The target is the nucleoid-associated protein F4038_02990, from the Terrabacteria group.

Target sequence: MFRPARSNKTRGQGVAGAGGFSPDMLRRAQELQTQLAEAQDELKEATVEASVGGGVVSVRLGGDHKLREVTIDPDVVDPDDTEMLQDLILAAVNEAQDRLEEMQQERMSGLTDGLSLPGLQ

Starting nanobody (VHH) sequence: EVQVVESGGGLVQPGGSLRLSCAASGFSAGFTILAFGWYRQAPGNQHERVAIIFIDGTIYYPDSVKGRFTISRDNAKNTGYLQMNSLKSEDTAVYYCAAYIRGDGIPKYWGQGTQVTVSS

This is the structural model for those sequences.
């Protein structure tokens, strides 16, 4: 009875010794790249809100730095005093930019800090 | 019968200081003073806003007074203040306070004005 000689000895597993180019390592690297790209895309779609003047002007700002919504209380709309509304709009947009920067730094820090391989699942 | 009353104006030499007060009263229950604004008008000119402070502490000044004027408010007294330092002759004007009231649909109430004269 002749068993087929399994070529266990000379399989192309020499590829496994060729400097760490295993298929698993390449797949994991590609998955990490995909997860980082998805996280960056999610940051662009996230929004922050800022409200100024005791709530009379509010804005919602996207991670792409585009305003998504502006809300103005009619009580601050005065045709004879447009400077007040201009100042409120400037303050709301600038505050929203500051909050957006804080949110993006917080989320990116979480991705790179304690979660070395958070989404390789 | 909402009242807004300015005080503290007067004659001062260049480089001097004055502190203006703006007392607001006569509002119905549940009102909120959203903002105090200070405006000035010299003869022959349009009025100019020189400071505004909102209830959340947001403050704005034009470049012409930034660093020299400081606006503040005391919500317990319904009073706004304008500290004017390093006064110049071009600051001579009638100064008006405006109180912006939320709750009655009335956007702005003006005082009668107080004269500030800066003269050597």
């Amino acid at each position: 009875m002749f068993r087929p000689a399994r070529s266990n000895k000379t399989r192309g597993q020499g590829v496994a010794g060729a400097g760490g180019f295993s298929p698993d390592m390449l797949r994991r690297a590609q998955e990490l790249q995909t997860q980082l790209a998805e996280a960056q895309d999610e940051l662009k779609e996230a929004t922050v809100e800022a409200s100024v003047g005791g709530g009379v002007v509010s804005v919602r700002l996207g991670g792409d730095h585009k305003l998504r919504e502006v809300t103005i209380d009619p009580d601050v709309v005065d045709p004879d005093d447009t400077e007040m509304l201009q100042d409120l709009i400037l303050a709301a947009v600038n505050e929203a930019q500051d909050r957006l920067e804080e949110m993006q730094q917080e989320r990116m820090s979480g991705l790179t800090d304690g979660l070395s391989l958070p989404g390789l699942q | 019968e909402v009242q807004v009353v300015e005080s503290g104006g007067g004659l001062v030499q260049p480089g001097g200081s004055l502190r203006l007060s703006c007392a607001a009263s006569g509002f119905s229950a549940g009102f909120t003073i959203l903002a105090f604004g200070w405006y000035r008008q010299a003869p022959g000119n349009q009025h100019e806003r020189v400071a505004i402070i909102f209830i959340d502490g947001t403050i704005y000044y034009p470049d012409s007074v930034k660093g020299r004027f400081t606006i503040s408010r005391d919500n317990a007294k319904n009073t706004g203040y304008l500290q004017m330092n390093s006064l110049k002759s071009e600051d001579t004007a009638v100064y008006y306070c405006a109180a912006y009231i939320r709750g009655d649909g009335i956007p702005k109430y003006w005082g009668q004005g107080t004269q500030v004269t800066v003269s050597s």

The structures here are computed rather than measured, so every effect on binding should be read as a prediction.

## Candidate 1: Y60F and P107E

In the binder's CDR2, Y60 rests against target D87 and A91 and hydrogen-bonds to the D87 backbone, while P107 in CDR3 grazes target D75. With Y60F and P107E, the modelled interaction gets stronger, and both mutations are carried forward. F60 gives up the hydrogen bond but also reaches target L88, and E107 has no stable partner. A nonpolar ring may suit this helix face, though neither mutation is tested alone.

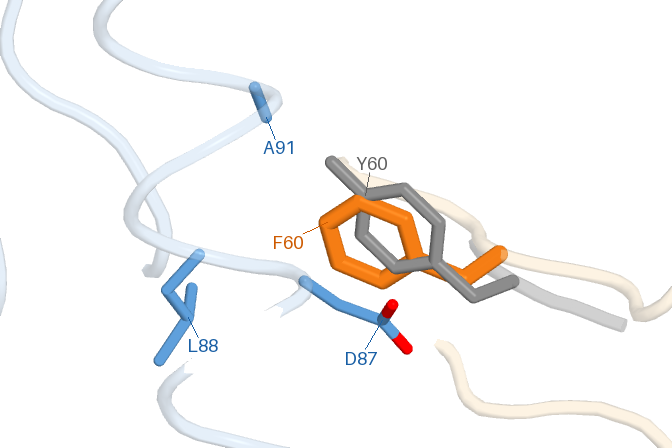
Y60F beside target D87, L88 and A91, with the old side chain gray, the new one orange and the target residues blue. Only one of the repeated predictions is pictured each time, with dashes for its possible hydrogen bonds; the text follows the consensus of the predictions, so the two can differ.

## Candidate 2: D56R and R102I

Binder D56 lies against target G53 and G54 and hydrogen-bonds to their backbone, while binder R102 forms a salt bridge with target D73. D56R with R102I gives a far poorer predicted binder than the best design so far. No reliable pose emerges, possibly because both polar attachments are disturbed at once.

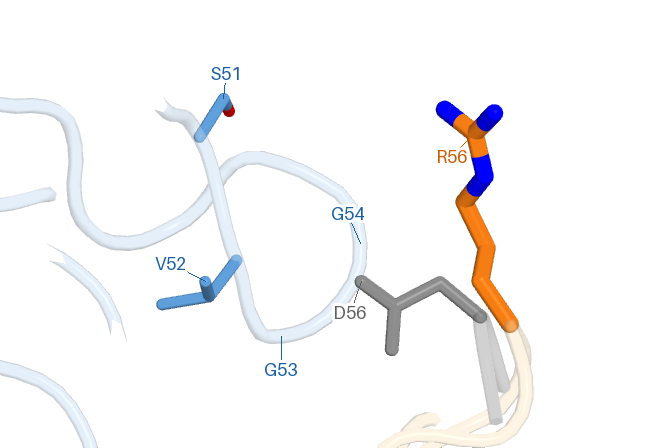
D56R, overlaid on the earlier pose, near target S51 to G54.

## Candidate 3: D56L and R102K

D56L and R102K alter the same partners of the target's glycine loop and D73. The candidate comes out far behind in the prediction and cannot be placed with confidence. Since lysine keeps the positive charge, suspicion falls on leucine, whose side chain cannot form hydrogen bonds.

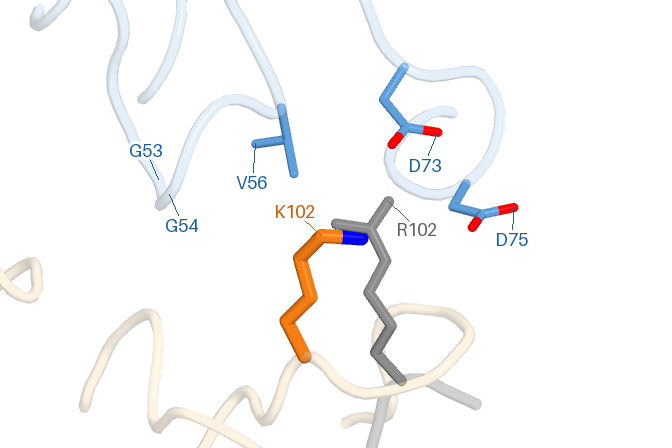
R102K with target V56, D73 and D75.

## Candidate 4: F60Y and R102E

F60Y returns a hydroxyl to the ring lying on target D87, L88 and A91, and R102E reverses the charge facing target D73. The modelled interaction gets much weaker, and the pose is uncertain. Because the starting design accommodates Y60, the likelier cause is repulsion between E102 and the acidic target surface.

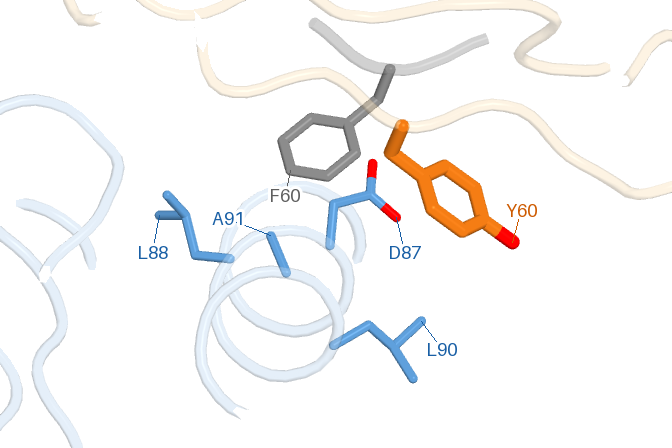
F60Y with target D87, L88, L90 and A91.

## Candidate 5: D56H and R102K

D56H replaces the aspartate bonded to target G53 and G54, and R102K the arginine paired with target D73. This candidate comes out behind in the prediction. K102 forms salt bridges with target D73 and D75 and touches V56, whereas H56 only brushes target G54. With the charge pairing preserved, the lost backbone hydrogen bonds are the more plausible cost.

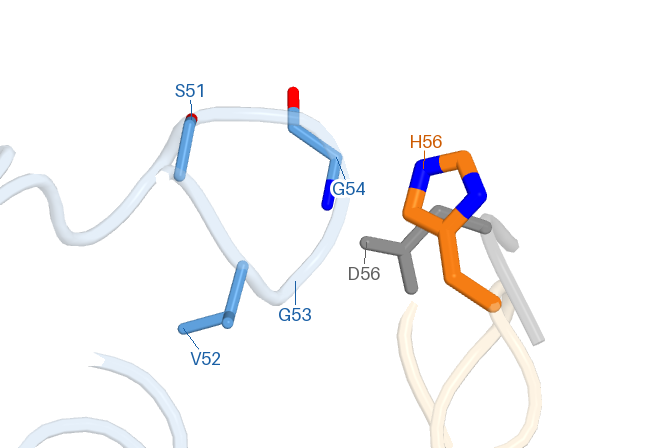
D56H beside target S51 to G54.

## Candidate 6: F54T and Y100K

F54T and Y100K remove two binder rings: F54 covers target G53, M84 and L88, and Y100 touches target M84 and hydrogen-bonds to D81. The result is a far poorer predicted binder, with no dependable pose. Loss of hydrophobic cover around target M84 may be responsible, but the two effects cannot be separated.

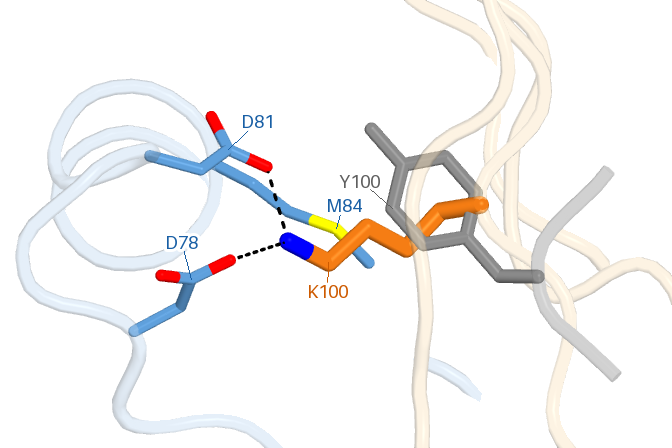
Y100K with target D78, D81 and M84.

## Candidate 7: I106K

I106K changes a CDR3 residue that leans on target D75. It comes out ahead of candidate 1 in the prediction and becomes the best design so far. K106 makes no lasting contact, but binder Y39 and R49 gain contacts with target D81 as binder Y100 loses its hydrogen bond there. Added positive charge may help at a distance from this acidic surface.

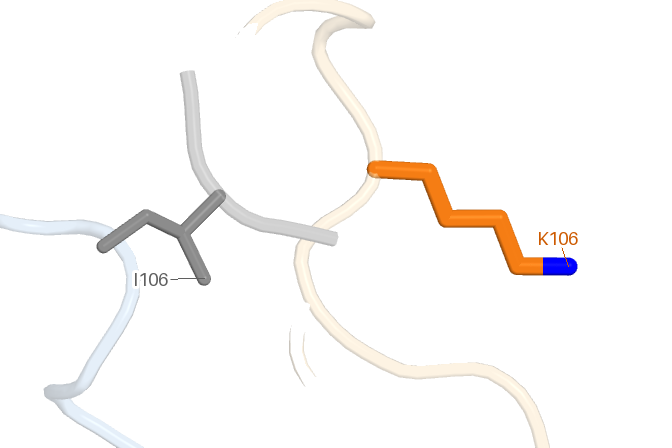
I106K, with the old binder overlaid on the new pose and no target residue near enough to draw.

## Candidate 8: L34F and K108R

Binder L34, in CDR1, now touches target V56 and D75, and binder K108 pairs with target D78. Under L34F and K108R, the modelled interaction gets weaker. F34 reaches target V56, V76 and M84, and R108 bridges target D78 and D81, while binder Y39 and R49 lose contacts with D81. The larger side chains may unsettle their neighbours, although the contacts give no clear explanation.

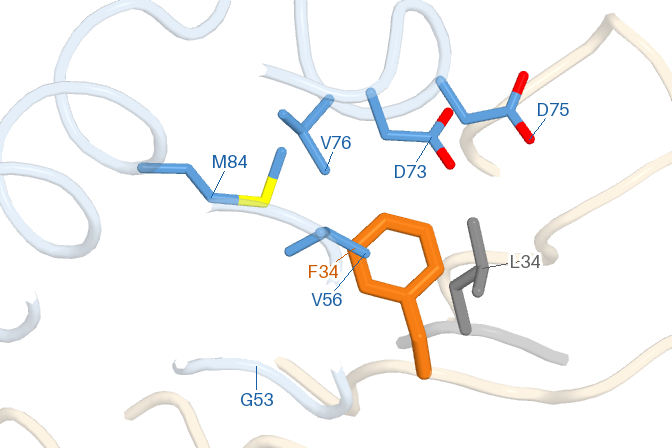
L34F among target V56, D75, V76 and M84.

## Candidate 9: L34R and I55S

L34R replaces the leucine on target V56 and D75, and I55S changes a residue that skims target G53 and G54. The pair makes a poorer predicted binder. R34 forms salt bridges with target D73 and D75 but leaves V56, and S55 stays peripheral. The new charge pairs may not repay the lost nonpolar contact.

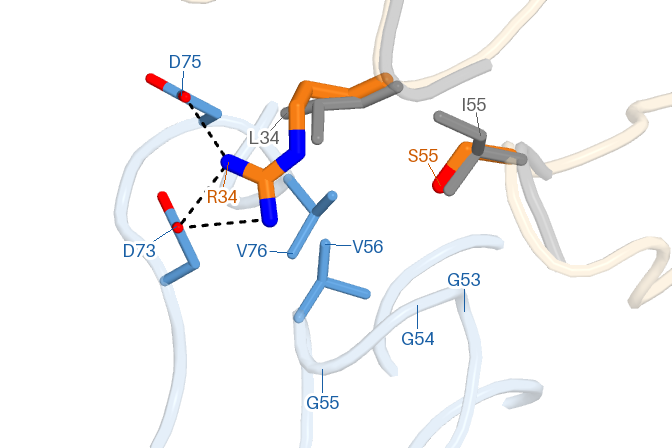
L34R and I55S with target G53, G54, V56, D73 and D75.

## Candidate 10: F31S and Y100I

Binder F31 has no regular target partner, while Y100 now hydrogen-bonds to target D78 and lies against D78 and M84. With F31S and Y100I, predicted binding is about unchanged, and the pair is not kept. I100 contacts target D75 and M84, suggesting that a nonpolar side chain suffices here. Binder E107, however, now sits near the like-charged target D75.

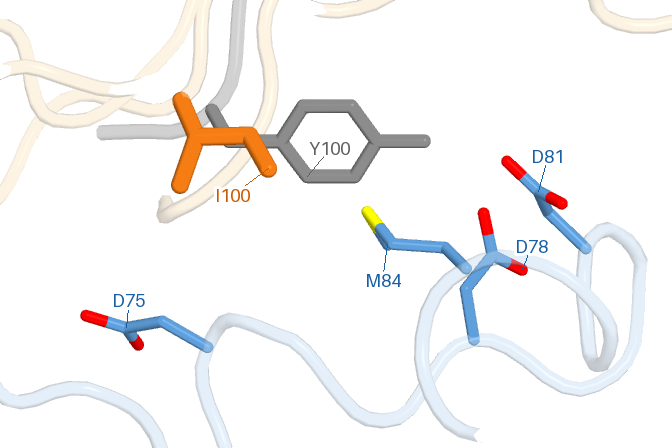
Y100I with target D75, D78, D81 and M84.

## Candidate 11: I33V and I59T

I33V and I59T shrink two binder residues that make no sustained contact with the target. The candidate comes out roughly level in the prediction, and candidate 7 remains the best design so far. Neither replacement engages the target, which probably explains the tolerance.

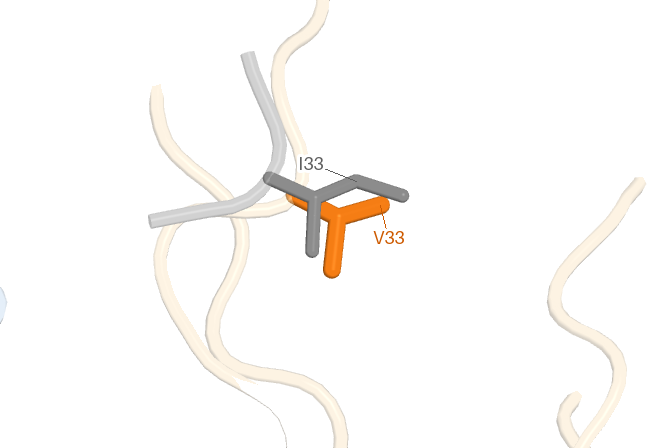
I33V, with no target residue close enough to show.

## Candidate 12: D56H and F60R

D56H and F60R change the binder's partners for target G53 and G54 and for target D87, L88 and A91, respectively. The modelled interaction gets much weaker, leaving no trustworthy pose. Histidine may again forfeit the backbone bonds, and arginine may fit poorly on the nonpolar part of the helix.

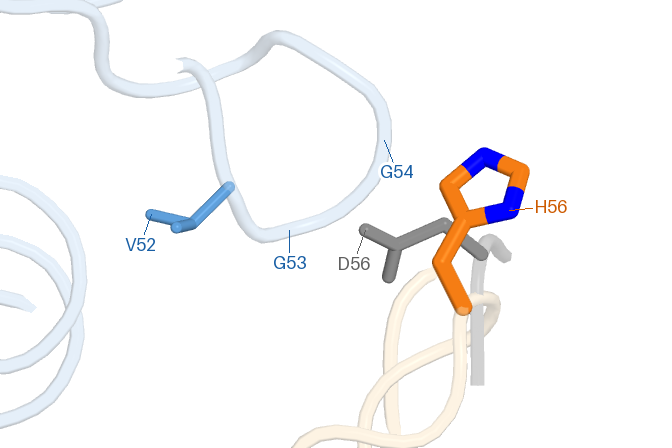
D56H near target V52, G53 and G54.

## Candidate 13: Y100I and E107P

Y100I replaces the tyrosine on target D78 and M84, and E107P restores proline where glutamate has no stable contact. This is a better predicted binder, and both mutations are carried forward. I100 sits against target D75 and M84, P107 meets target D78, and binder K108 takes over from R49 in pairing with target D81. Since Y100I brings no gain alongside F31S, removing the negative charge or stiffening CDR3 with proline plausibly contributes.

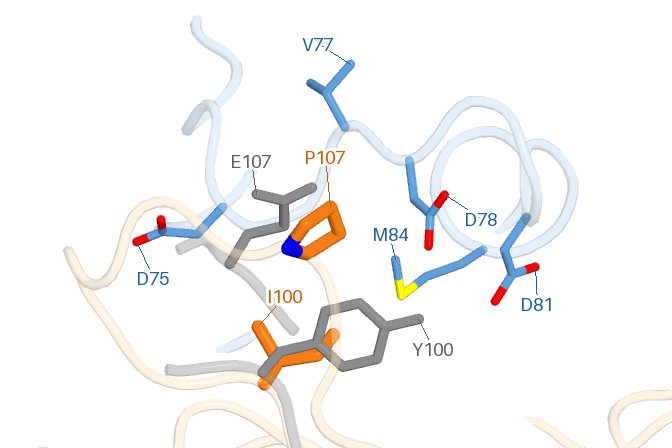
Y100I and E107P with target D75, D78, D81 and M84.

## Candidate 14: F54P and I101L

F54P removes the aromatic ring on target G53, M84 and L88, and I101L reshapes a residue in marginal contact with target D75. The candidate falls far behind in the prediction, without a credible pose. Proline could cost packing and distort CDR2, though I101L may also matter.

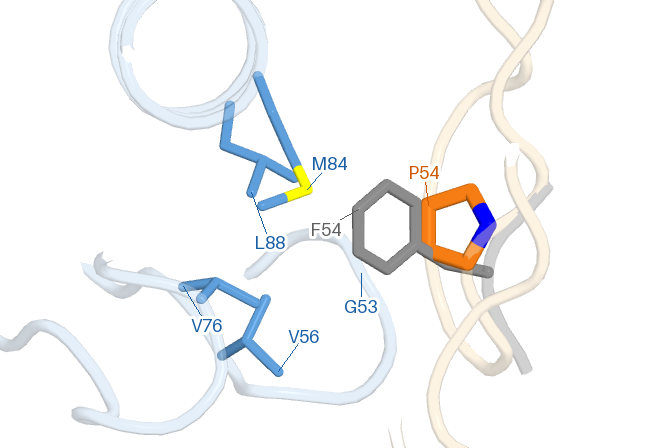
F54P, overlaid on the earlier pose, near target G53, M84 and L88.

## Candidate 15: T58Y and I100L

Binder T58 hydrogen-bonds to the backbone of target G53, and binder I100 touches target D75 and M84. T58Y with I100L makes the modelled interaction much weaker. Y58 rests on target V52 without that bond, L100 retains only target M84, and the backbone of binder G103 loses its hydrogen bond to target D75. The hold on two target loops appears to loosen together.

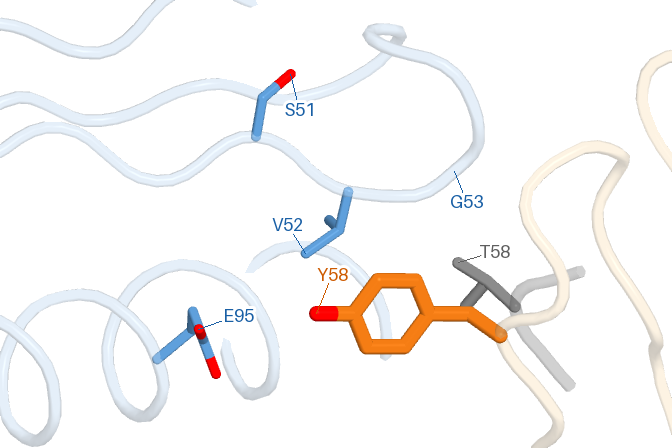
T58Y with target S51, V52, G53 and E95.

## Candidate 16: K108N

K108N neutralizes the binder lysine that bridges target D78 and D81. A poorer predicted binder results. N108 finds no steady partner, and although binder R49 picks up target D81, this apparently does not replace the lysine's attraction to the acidic loop.

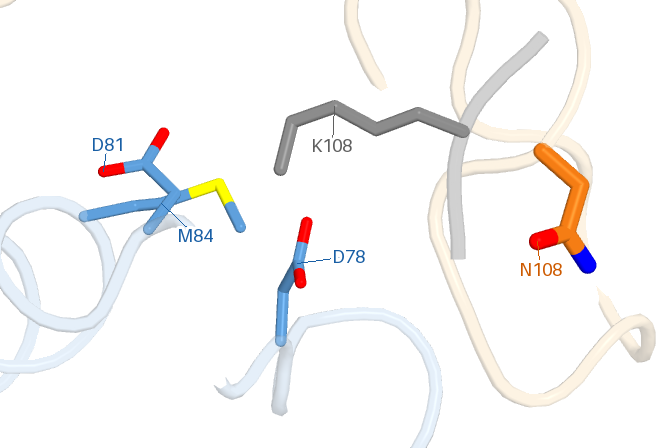
K108N with target D78, D81 and M84.

## Candidate 17: I101N

I101N puts a polar side chain at a binder position that only grazes target D75. It comes out far behind in the prediction, and its placement is unreliable. Target contacts do not explain so large an effect; isoleucine may instead support the shape of CDR3.

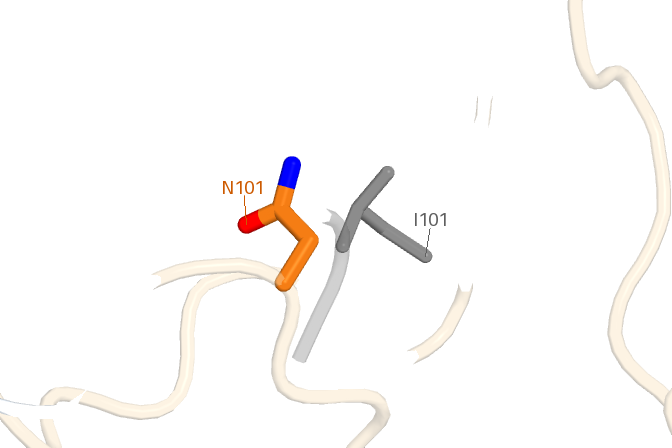
I101N, overlaid on the earlier pose, with no target residue in drawing range.

## Candidate 18: D56L and F60L

D56L replaces the aspartate on target G53 and G54, and F60L the ring on target D87, L88 and A91. The modelled interaction becomes far weaker. L56 touches target G54 without hydrogen bonds, L60 falls short of target A91, and binder F54 slips off target M84. Both polar anchoring and hydrophobic fit seem to suffer.

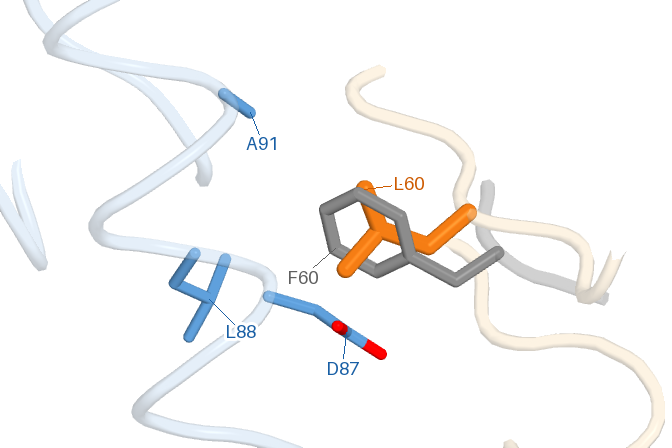
F60L beside target D87, L88 and A91.

## What the predictions favor

Candidate 13 is the best design overall. It differs from the start by Y60F, Y100I and I106K and is a far better predicted binder, with an interface modelled at moderate confidence.

Final sequence: EVQVVESGGGLVQPGGSLRLSCAASGFSAGFTILAFGWYRQAPGNQHERVAIIFIDGTIFYPDSVKGRFTISRDNAKNTGYLQMNSLKSEDTAVYYCAAIIRGDGKPKYWGQGTQVTVSS

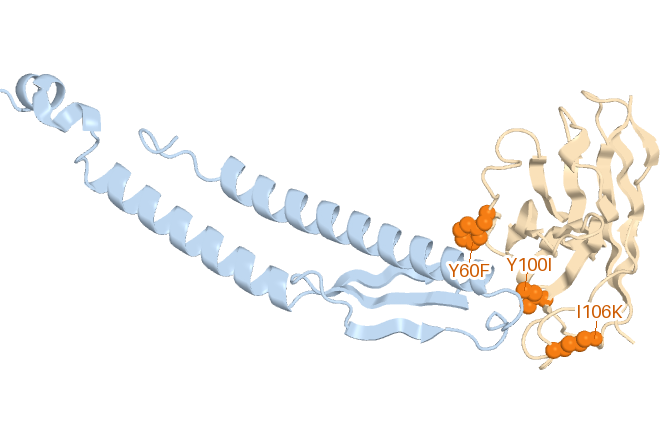
The final complex, with the target pale blue, the binder pale orange and the side chains that differ from the start as orange spheres.

The predictions favor a hydrophobic centre, with binder I52, F54, F60 and I100 covering target M84, L88 and A91, and binder L34 on target V56. Beside it, the short polar side chains of binder D56 and T58 hydrogen-bond to the backbone of the target's G53–G54 loop. The target's aspartates are best met by positive charges and hydrogen-bond donors: binder K108 for D78 and D81, R49 for D87, Y39 for D81 and the G103 backbone for D75. Lysine at binder position 106 and isoleucine at 101 are also preferred, despite little direct contact.

The clearest things to avoid are losing the charge at binder position 108 and making 101 polar. With less certainty, because the mutations come in pairs, the predictions also disfavor replacing binder D56, removing the aromatic rings at 54 or 60, enlarging 34 or 58, and placing an acid at 102.